# A helical minibinder against peptide deformylase

## The starting design

The target is peptide deformylase from a Phycisphaerae bacterium, an enzyme that removes the formyl group from newly made proteins.

Target sequence: MARREQPSTKKRPKRVAAAPAPTSSIPIAPPRPKPAELEIVFWPTPVLTRRAKPVEEIDDWLRQVSGRMVELMEEHKGVGLAGPQVGLPLRLFVMAETGKAADARVIINPVLDQQEGFEEAEEGCLSLPEIRGKITRYVKLRIQGLDITGQPVALNLEGFPARIAQHEIDHLDGVLIIDRMSPLTRLAHRKELRALESAAAK

Starting binder, 84 residues: SKNLPVPETEEEYEALWDAFENDPQFLEMQRAYQRLLAMNSNGELDLSVLTPEEREIFEDYFKELEELERAVEAYEEAQERKQQ

This is the structural model for those sequences.
């Protein structure tokens, strides 16, 4: 049954037209956004609540995307920014513990292991303006992935850098700090959350 | 379930929040809850890993939260009507 219509791995036939096809409407894939035009998106934009897809190709477009993400992160005084926060359902993020673009790193297709310990600290999110709360995170972890040149990276993080990494990886899984904060803290933000939902419906 | 009274004044509203924010038992349950969330990559609570005793503690925690939420929402809706 599933074998009837197997997806082809050939995504773009190069020299196809051996015979004319019947006239039909063929869907056109949307073009990639221009990196310079990327902006931060706000909850409840659907891309923020969905699982992002692995990056399959690290090309010049993605390098420009990561550069734009670093610019946006620094402009908005952040220490991290994830692909979904600029409207891209892709598994990459940028982080800079100092908040300075010169110290930024790009991590692609990240995975975590070796999580140890718990610490509670206050977090905010650039996609949730005016919303802050205490979030419990692992104190120590190892992160693995690819850098923007496609080379493997593995880092042992502890404390604030580990917190940043966990926050950004949550975005790749469609998880925001409002899903991590205490129910009491979330209740205290009820009106701000309703205002964000109302603004999005317009 | 038992209902908290809906506050009728700003002073009562603030006292309602203070009662929860300063209750050591409630805060301890809240910290335990947040640790369980931290261990789940989806940000969801998995109650199936709990003993029956642990599950009862969280059920009490959630019941208190539901009552607080109801009282807070009722007060704030009443205030919004007065401001229209």
């Amino acid at each position: 049954m599933a074998r009837r219509e197997q997806p082809s791995t050939k995504k773009r036939p190069k020299r196809v037209a051996a015979a004319p096809a019947p006239t039909s409407s063929i869907p056109i894939a949307p073009p990639r956004p221009k990196p310079a035009e990327l902006e931060i998106v706000f909850w409840p934009t659907p891309v923020l609540t969905r699982r992002a897809k692995p990056v399959e190709e690290i090309d010049d477009w993605l390098r420009q995307v990561s550069g734009r993400m670093v610019e946006l992160m620094e402009e908005h005084k952040g220490v991290g920014l994830a692909g979904p926060q600029v409207g891209l359902p892709l598994r990459l993020f940028v982080m800079a513990e100092t908040g300075k673009a010169a110290d930024a790193r790009v991590i692609i297709n990240p995975v975590l292991d070796q999580q140890e310990g718990f610490e509670e600290a206050e977090e905010g999110c650039l996609s949730l303006p005016e919303i802050r709360g205490k979030i419990t995170r692992y104190v120590k972890l190892r992160i693995q992935g690819l850098d923007i040149t496609g080379q493997p990276v593995a880092l042992n993080l502890e404390g604030f850098p580990a917190r940043i990494a966990q926050h950004e990886i949550d975005h790749l899984d469609g998880v925001l700090i409002i899903d991590r904060m205490s129910p009491l803290t979330r209740l205290a933000h009820r009106k701000e959350l309703r205002a964000l939902e109302s603004a999005a419906a317009k | 379930s038992k209902n908290l009274p809906v506050p009728e004044t700003e002073e009562e509203y603030e006292a309602l929040w203070d009662a929860f924010e300063n209750d050591p038992q409630f805060l301890e349950m809240q910290r335990a809850y947040q640790r369980l969330l931290a261990m789940n990559s989806n940000g969801e609570l998995d109650l199936s890993v709990l003993t029956p005793e642990e599950r009862e503690i969280f059920e009490d925690y959630f019941k208190e939260l539901e009552e607080l939420e109801r009282a807070v929402e009722a007060y704030e809706e009443a205030q919004e009507r007065k401001q229209q």

All structures here are predicted, and every binding outcome is computed from them rather than measured.

The binder meets the target with three helices and a loop. In helix 1, Trp17 rests on target Leu184, Leu187 and Ala188. Helix 2 runs from target Ser182 and Pro183 to a strand surface around target Phe118, and the following loop lies beside target Arg180. Helix 3 covers target Pro183 and Leu187, and its Glu76 forms a salt bridge with target Arg190.

Each candidate mutates the working design, the best binder so far, and is compared with it. Mutations always refer to the binder.

## Helix contacts around target Phe118 and Pro183

Following Tyr33 to Gly and Ala38 to His, the binder is predicted to bind far less tightly. No reliable pose emerges, so only the old contacts are known: in helix 2, Tyr33 lies on target Pro183, and Ala38 on target Phe118 and Thr136. Glycine removes a ring and tends to destabilize helices, while histidine may crowd the space alanine fills.

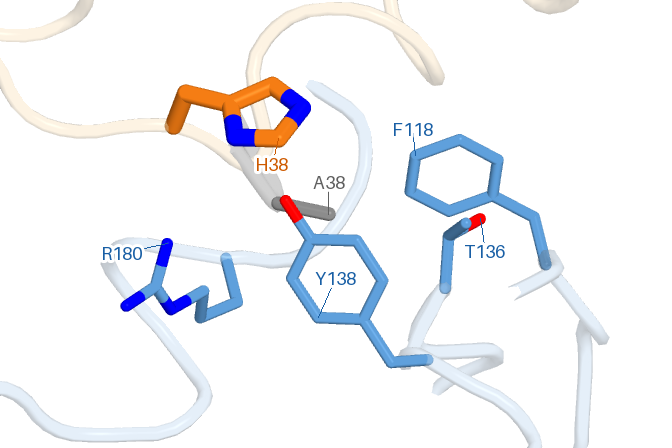
Ala38 to His, overlaid on the earlier pose near target Phe118 and Thr136, with the old side chain gray, the new one orange and target residues blue. Each close-up shows one of several predicted models, with close polar atoms joined by dashes; the text goes by what most predictions agree on, which may be fewer bonds.

Predicted affinity after Trp17 to Val and Tyr33 to Met is reduced. Methionine still reaches target Pro183, but valine loses the tryptophan's hold on target Leu184, Leu187 and Ala188. Binder Phe26 and Val72 pick up contacts with those leucines, apparently too little to replace a broad ring on a nonpolar patch. Binder Gln34 also loses its hydrogen bond to the backbone of target Lys134.

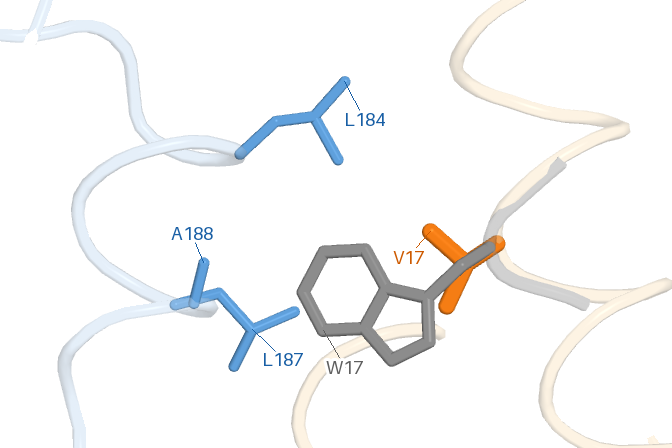
Trp17 to Val beside target Leu184, Leu187 and Ala188.

One would expect the variant with Met39 to Tyr and Glu80 to Tyr to bind about as tightly as the working design. Tyr39 lies against target Phe118 much as methionine does, and position 80 in helix 3 makes no lasting contact in either form. The starting design stays in place.

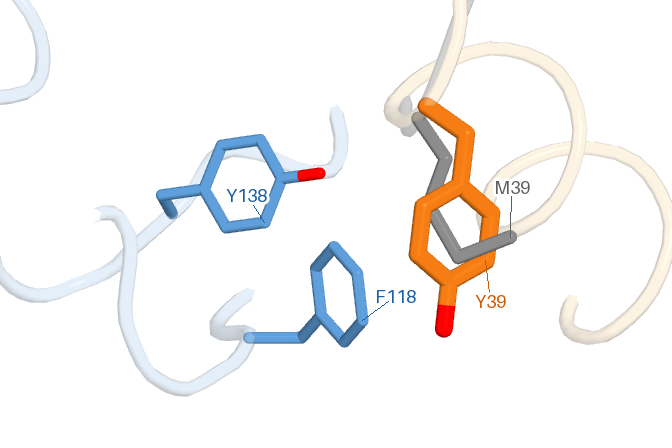
Met39 to Tyr near target Phe118 and Tyr138.

## The loop and its flanking helices

Against the working design, Ser41 to Leu with Gly43 to Arg likely loses on predicted binding. Both loop residues originally only graze the target near Arg180, and Leu41 does no more. Arg43 reaches target Thr49 and forms a salt bridge with target Asp179, but this may not repay the cost of fitting larger side chains into the loop.

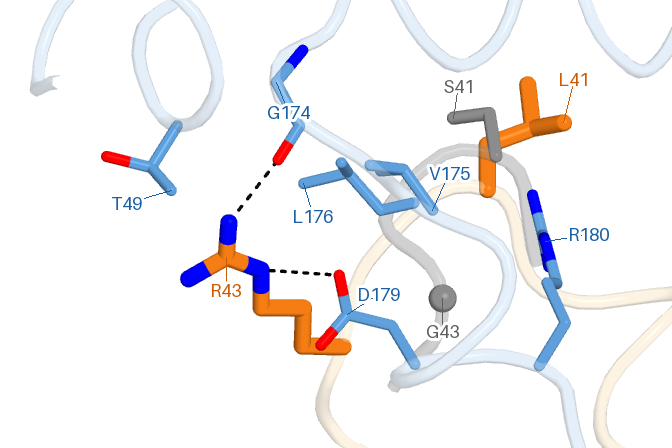
Ser41 to Leu and Gly43 to Arg near target Thr49, Val175, Asp179 and Arg180.

Gly43 to Ala and Leu65 to Met together yield a tighter binder in the prediction. Alanine's methyl group turns a glancing approach into packing against target Asp179 and Arg180. In helix 3, the longer, flexible methionine keeps leucine's contact with target Pro183 and extends to target Leu184. Binder Phe26 and Val72 also settle onto target Leu184 and Leu187, respectively. Either mutation may be filling a small gap, and both are carried forward.

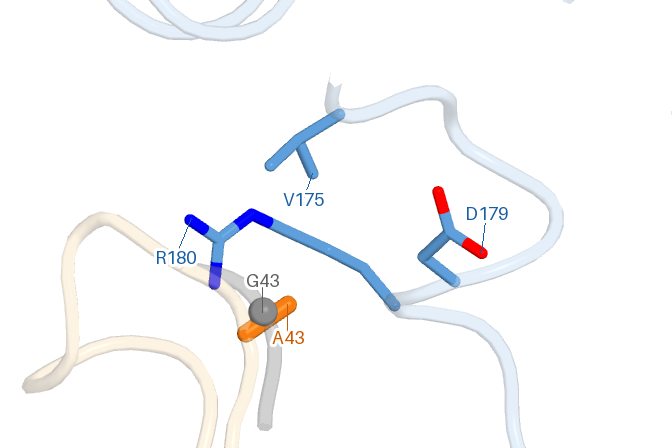
Gly43 to Ala beside target Val175, Asp179 and Arg180.

Arg35 to Leu with Glu76 to Asp seems to enhance predicted affinity. Leucine keeps the helix 2 contact with target Phe118, offering the ring a wholly nonpolar partner. The shorter aspartate gives up packing on target Lys191 but forms salt bridges with both Arg190 and Arg194 of the target. Binder Gln30 also gains a hydrogen bond to the backbone of target Leu184. The credit cannot be divided, and both mutations join the working design.

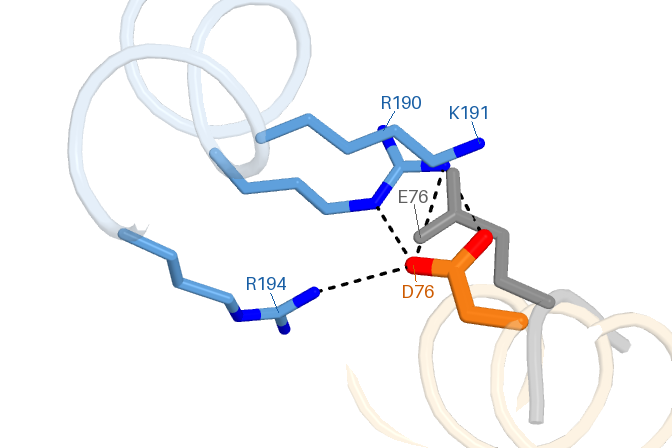
Glu76 to Asp near target Arg190, Lys191 and Arg194.

## Helices 2 and 3 along target Ser182 to Arg194

Following Leu68 to Ala and Glu69 to Met, the binder is expected to bind less tightly. Both helix 3 residues originally lie on target Leu187. Methionine keeps that contact, whereas alanine hardly reaches, and binder Gln30 loses its hold on target Leu184. Thinner cover over the target's leucines is a plausible cause.

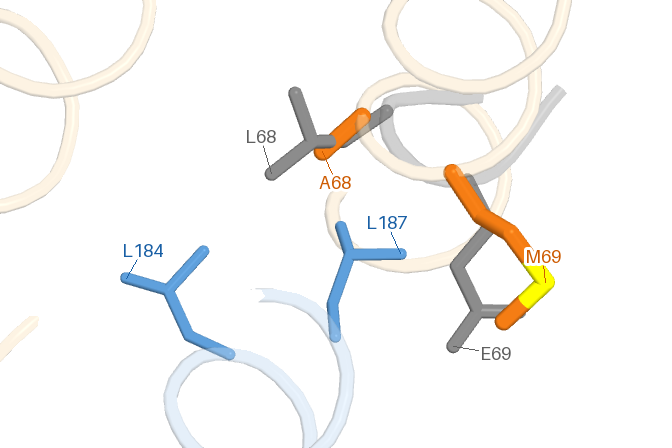
Leu68 to Ala and Glu69 to Met beside target Leu184 and Leu187.

Computed affinity after Gln34 to Arg and Phe58 to Met is essentially unchanged. Gln34 in helix 2 hydrogen bonds to the backbone of target Lys134 and Arg180. Arginine trades these bonds for a salt bridge with target Glu120, while bringing its positive charge close to target Lys134. The gains and costs may cancel. Position 58 has no steady target contact either way, and neither mutation is kept.

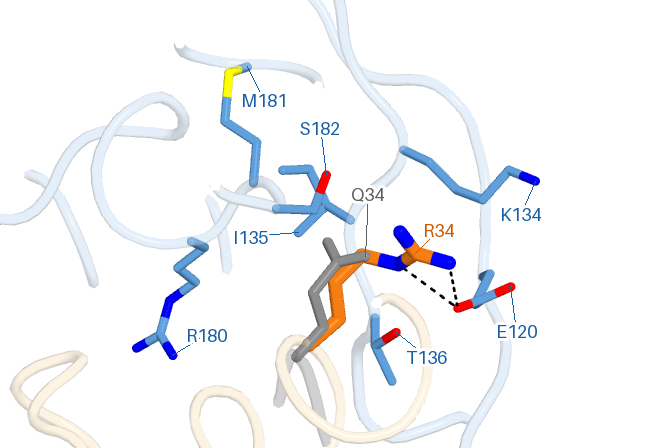
Gln34 to Arg near target Glu120, Lys134 and Arg180.

One would expect the variant with Leu68 to Arg and Asp76 to Gly to bind far more weakly. The prediction finds no dependable pose. Arginine puts a charge where leucine covers target Leu187, and glycine removes the carboxylate that pairs with target Arg190 and Arg194. Either could undermine the placement of helix 3.

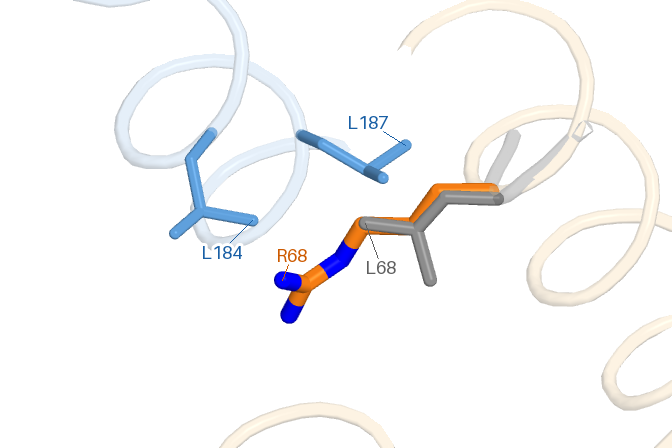
Leu68 to Arg, overlaid on the earlier pose beside target Leu184 and Leu187.

Against the working design, Ser41 to Gln with Glu69 to Tyr likely loses heavily on predicted binding. Again the pose is uncertain. In the working design, the backbone of Ser41 hydrogen bonds to target Arg180, and Glu69 lies on target Leu187. A larger residue may distort the loop, as suspected for Leu41, or the tyrosine ring may fit poorly.

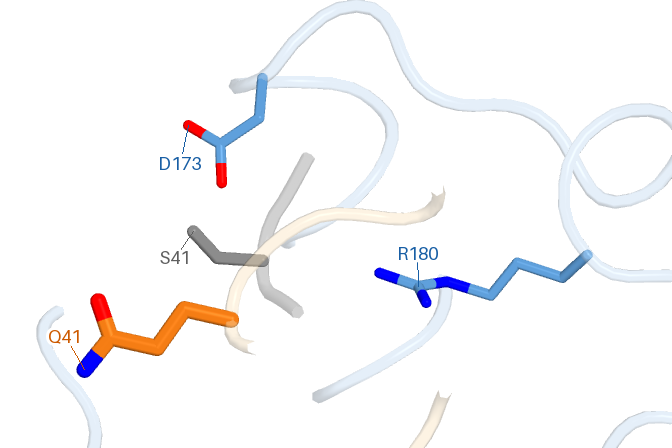
Ser41 to Gln, overlaid on the earlier pose near target Asp173 and Arg180.

Gln30 to Asn and Glu69 to Gln yield a binder modelled as equivalent to the working design. The shorter Asn30 still touches target Ser182 but loses both the packing and the hydrogen bond at target Leu184. Gln69 keeps the contact with target Leu187, suggesting that the charge there is dispensable. The working design is retained.

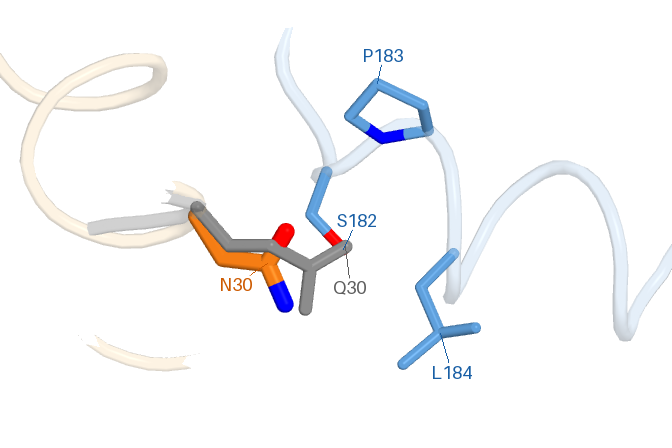
Gln30 to Asn beside target Ser182, Pro183 and Leu184.

## Helix 2 from target Leu184 to Phe118

Gln30 to Asn with Met39 to Gly seems to leave predicted affinity intact. Asn30 again touches only target Ser182. Glycine leaves target Phe118 and just brushes target Tyr138, and binder Ser41 loses its backbone hydrogen bond. Since tyrosine is also tolerated, position 39 appears to contribute little. Neither mutation is adopted.

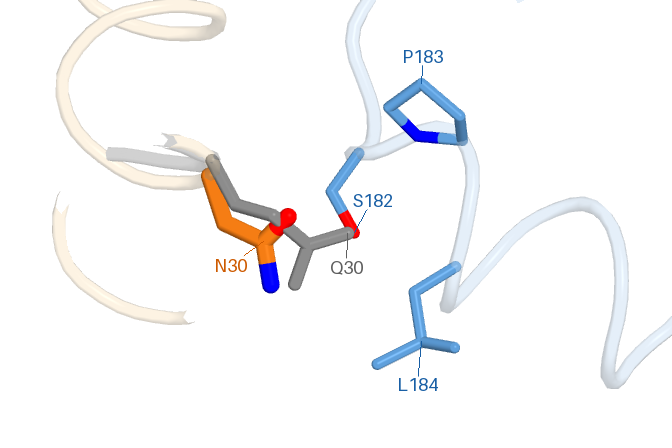
Gln30 to Asn near target Ser182 and Leu184.

Following Gln34 to Leu and Met39 to Gly, the binder is predicted to bind about as tightly as before. Leucine stays on target Ser182 but cannot make glutamine's hydrogen bonds, and Gly39 again leaves target Phe118. Binder Phe26 and Gln30 also lose target Leu184. The contacts do not explain why these losses cost so little, and the working design stands.

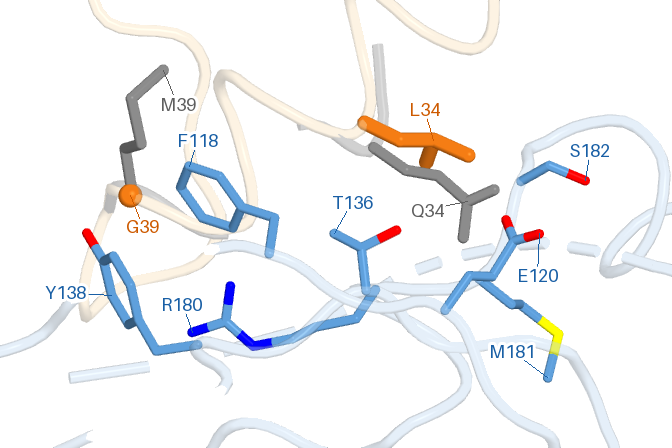
Gln34 to Leu and Met39 to Gly near target Phe118, Tyr138 and Ser182.

Predicted affinity after Gln30 to Tyr and Tyr61 to His is sharply reduced. Tyr30 hydrogen bonds to target Glu120 and no longer engages target Leu184. In helix 3, the smaller, more polar His61 loses the tyrosine's contact with target Pro183. Asn30 gives up the same leucine without penalty, so the likelier causes are added bulk at position 30 or the uncovered proline.

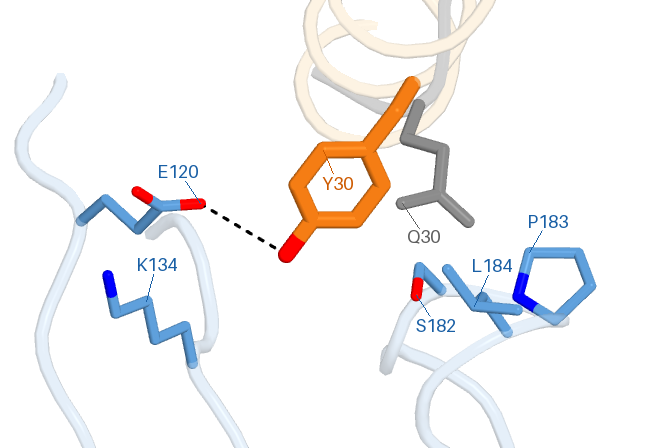
Gln30 to Tyr near target Glu120, Ser182 and Leu184.

## The loop, the aromatic contact and the helical face

One would expect the variant with Asn42 to Leu and Ala43 to Asp to bind far more weakly. Leu42 packs against target Val175, Asp179 and Arg180, where asparagine is only marginally in contact. Asp43 abandons alanine's place on those same residues for a salt bridge with target Arg51. As with Arg43, a new charge pair accompanies a predicted loss, suggesting that a small neutral residue fits better.

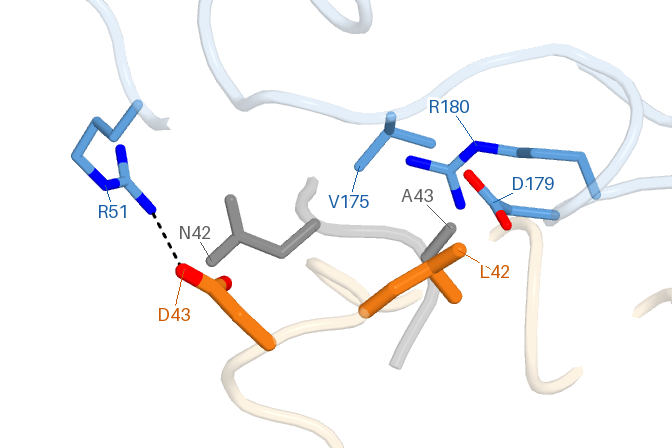
Asn42 to Leu and Ala43 to Asp near target Arg51, Val175, Asp179 and Arg180, with the earlier binder overlaid on the new pose.

Against the working design, Leu35 to Ile with Met65 to Trp likely loses on computed binding. Isoleucine still meets target Phe118. Tryptophan keeps target Pro183 but not Leu184, which binder Phe26 and Gln30 lose as well, although binder Asp76 gains a salt bridge with target Lys191. The rigid ring may hold neighboring residues away from that leucine.

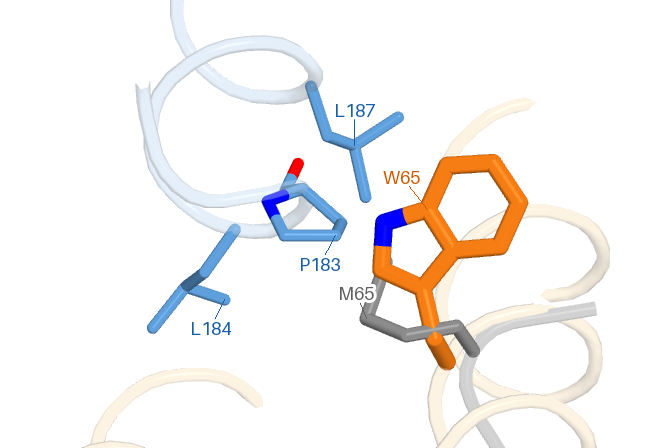
Met65 to Trp beside target Pro183, Leu184 and Leu187.

Arg31 to Glu and Leu35 to Ala yield a much looser binder in the prediction. Arg31 in helix 2 only skims target Glu120, and glutamate, which could be repelled by it, makes no stable contact. Alanine falls short of target Phe118. The pose shifts, and binder Val72 comes off target Leu187, so position 35 may need enough length to steady the helix.

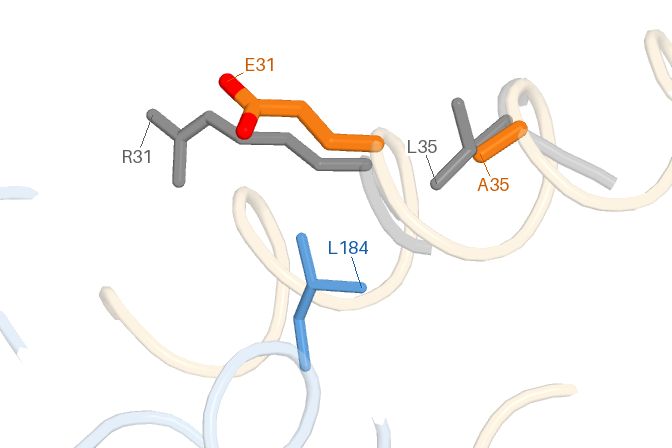
Arg31 to Glu and Leu35 to Ala with target Leu184, the earlier binder overlaid on the new pose.

Gln30 to Leu with Asp76 to Asn seems to diminish predicted affinity greatly. No trustworthy pose results. Leucine cannot hydrogen bond to target Leu184, though the Asn30 candidates tolerate losing that bond. Asparagine keeps aspartate's shape but lacks the charge that attracts target Arg190 and Arg194. Together with the Gly76 candidate, this points to the charge, without isolating it.

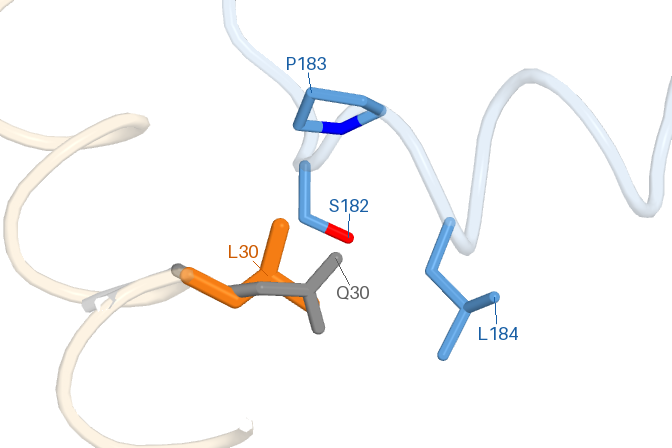
Gln30 to Leu, overlaid on the earlier pose beside target Ser182, Pro183 and Leu184.

## What the target favors

The best design carries Arg35 to Leu, Gly43 to Ala, Leu65 to Met and Glu76 to Asp. It has a confidently modelled interface and is predicted to bind far more tightly than the starting design.

Final binder: SKNLPVPETEEEYEALWDAFENDPQFLEMQRAYQLLLAMNSNAELDLSVLTPEEREIFEDYFKEMEELERAVEAYDEAQERKQQ

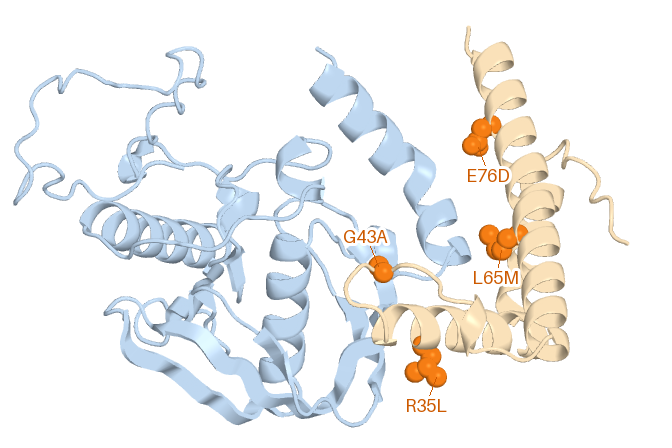
The final complex, with the target pale blue, the binder pale orange and side chains that differ from the start as orange spheres.

Because every candidate pairs mutations, preferences at single positions are inferences. The predictions favor nonpolar cover over target Pro183, Leu184 and Leu187, supplied by binder Trp17, Tyr33, Tyr61, Leu68 and a flexible Met65. They also favor leucine at binder position 35 against target Phe118, and an acidic residue, preferably aspartate, at binder position 76 facing target Arg190 and Arg194.

Near target Thr136 and Arg180, small side chains fare best, as at binder Ala38, Ser41 and Ala43. Binder position 30 accepts either glutamine or asparagine, position 69 glutamate or glutamine, and positions 34 and 39 appear permissive.

The predictions argue against shrinking the main nonpolar contacts, neutralizing binder position 76, adding rings at binder positions 30, 65 or 69, and enlarging loop residues to reach new salt bridges.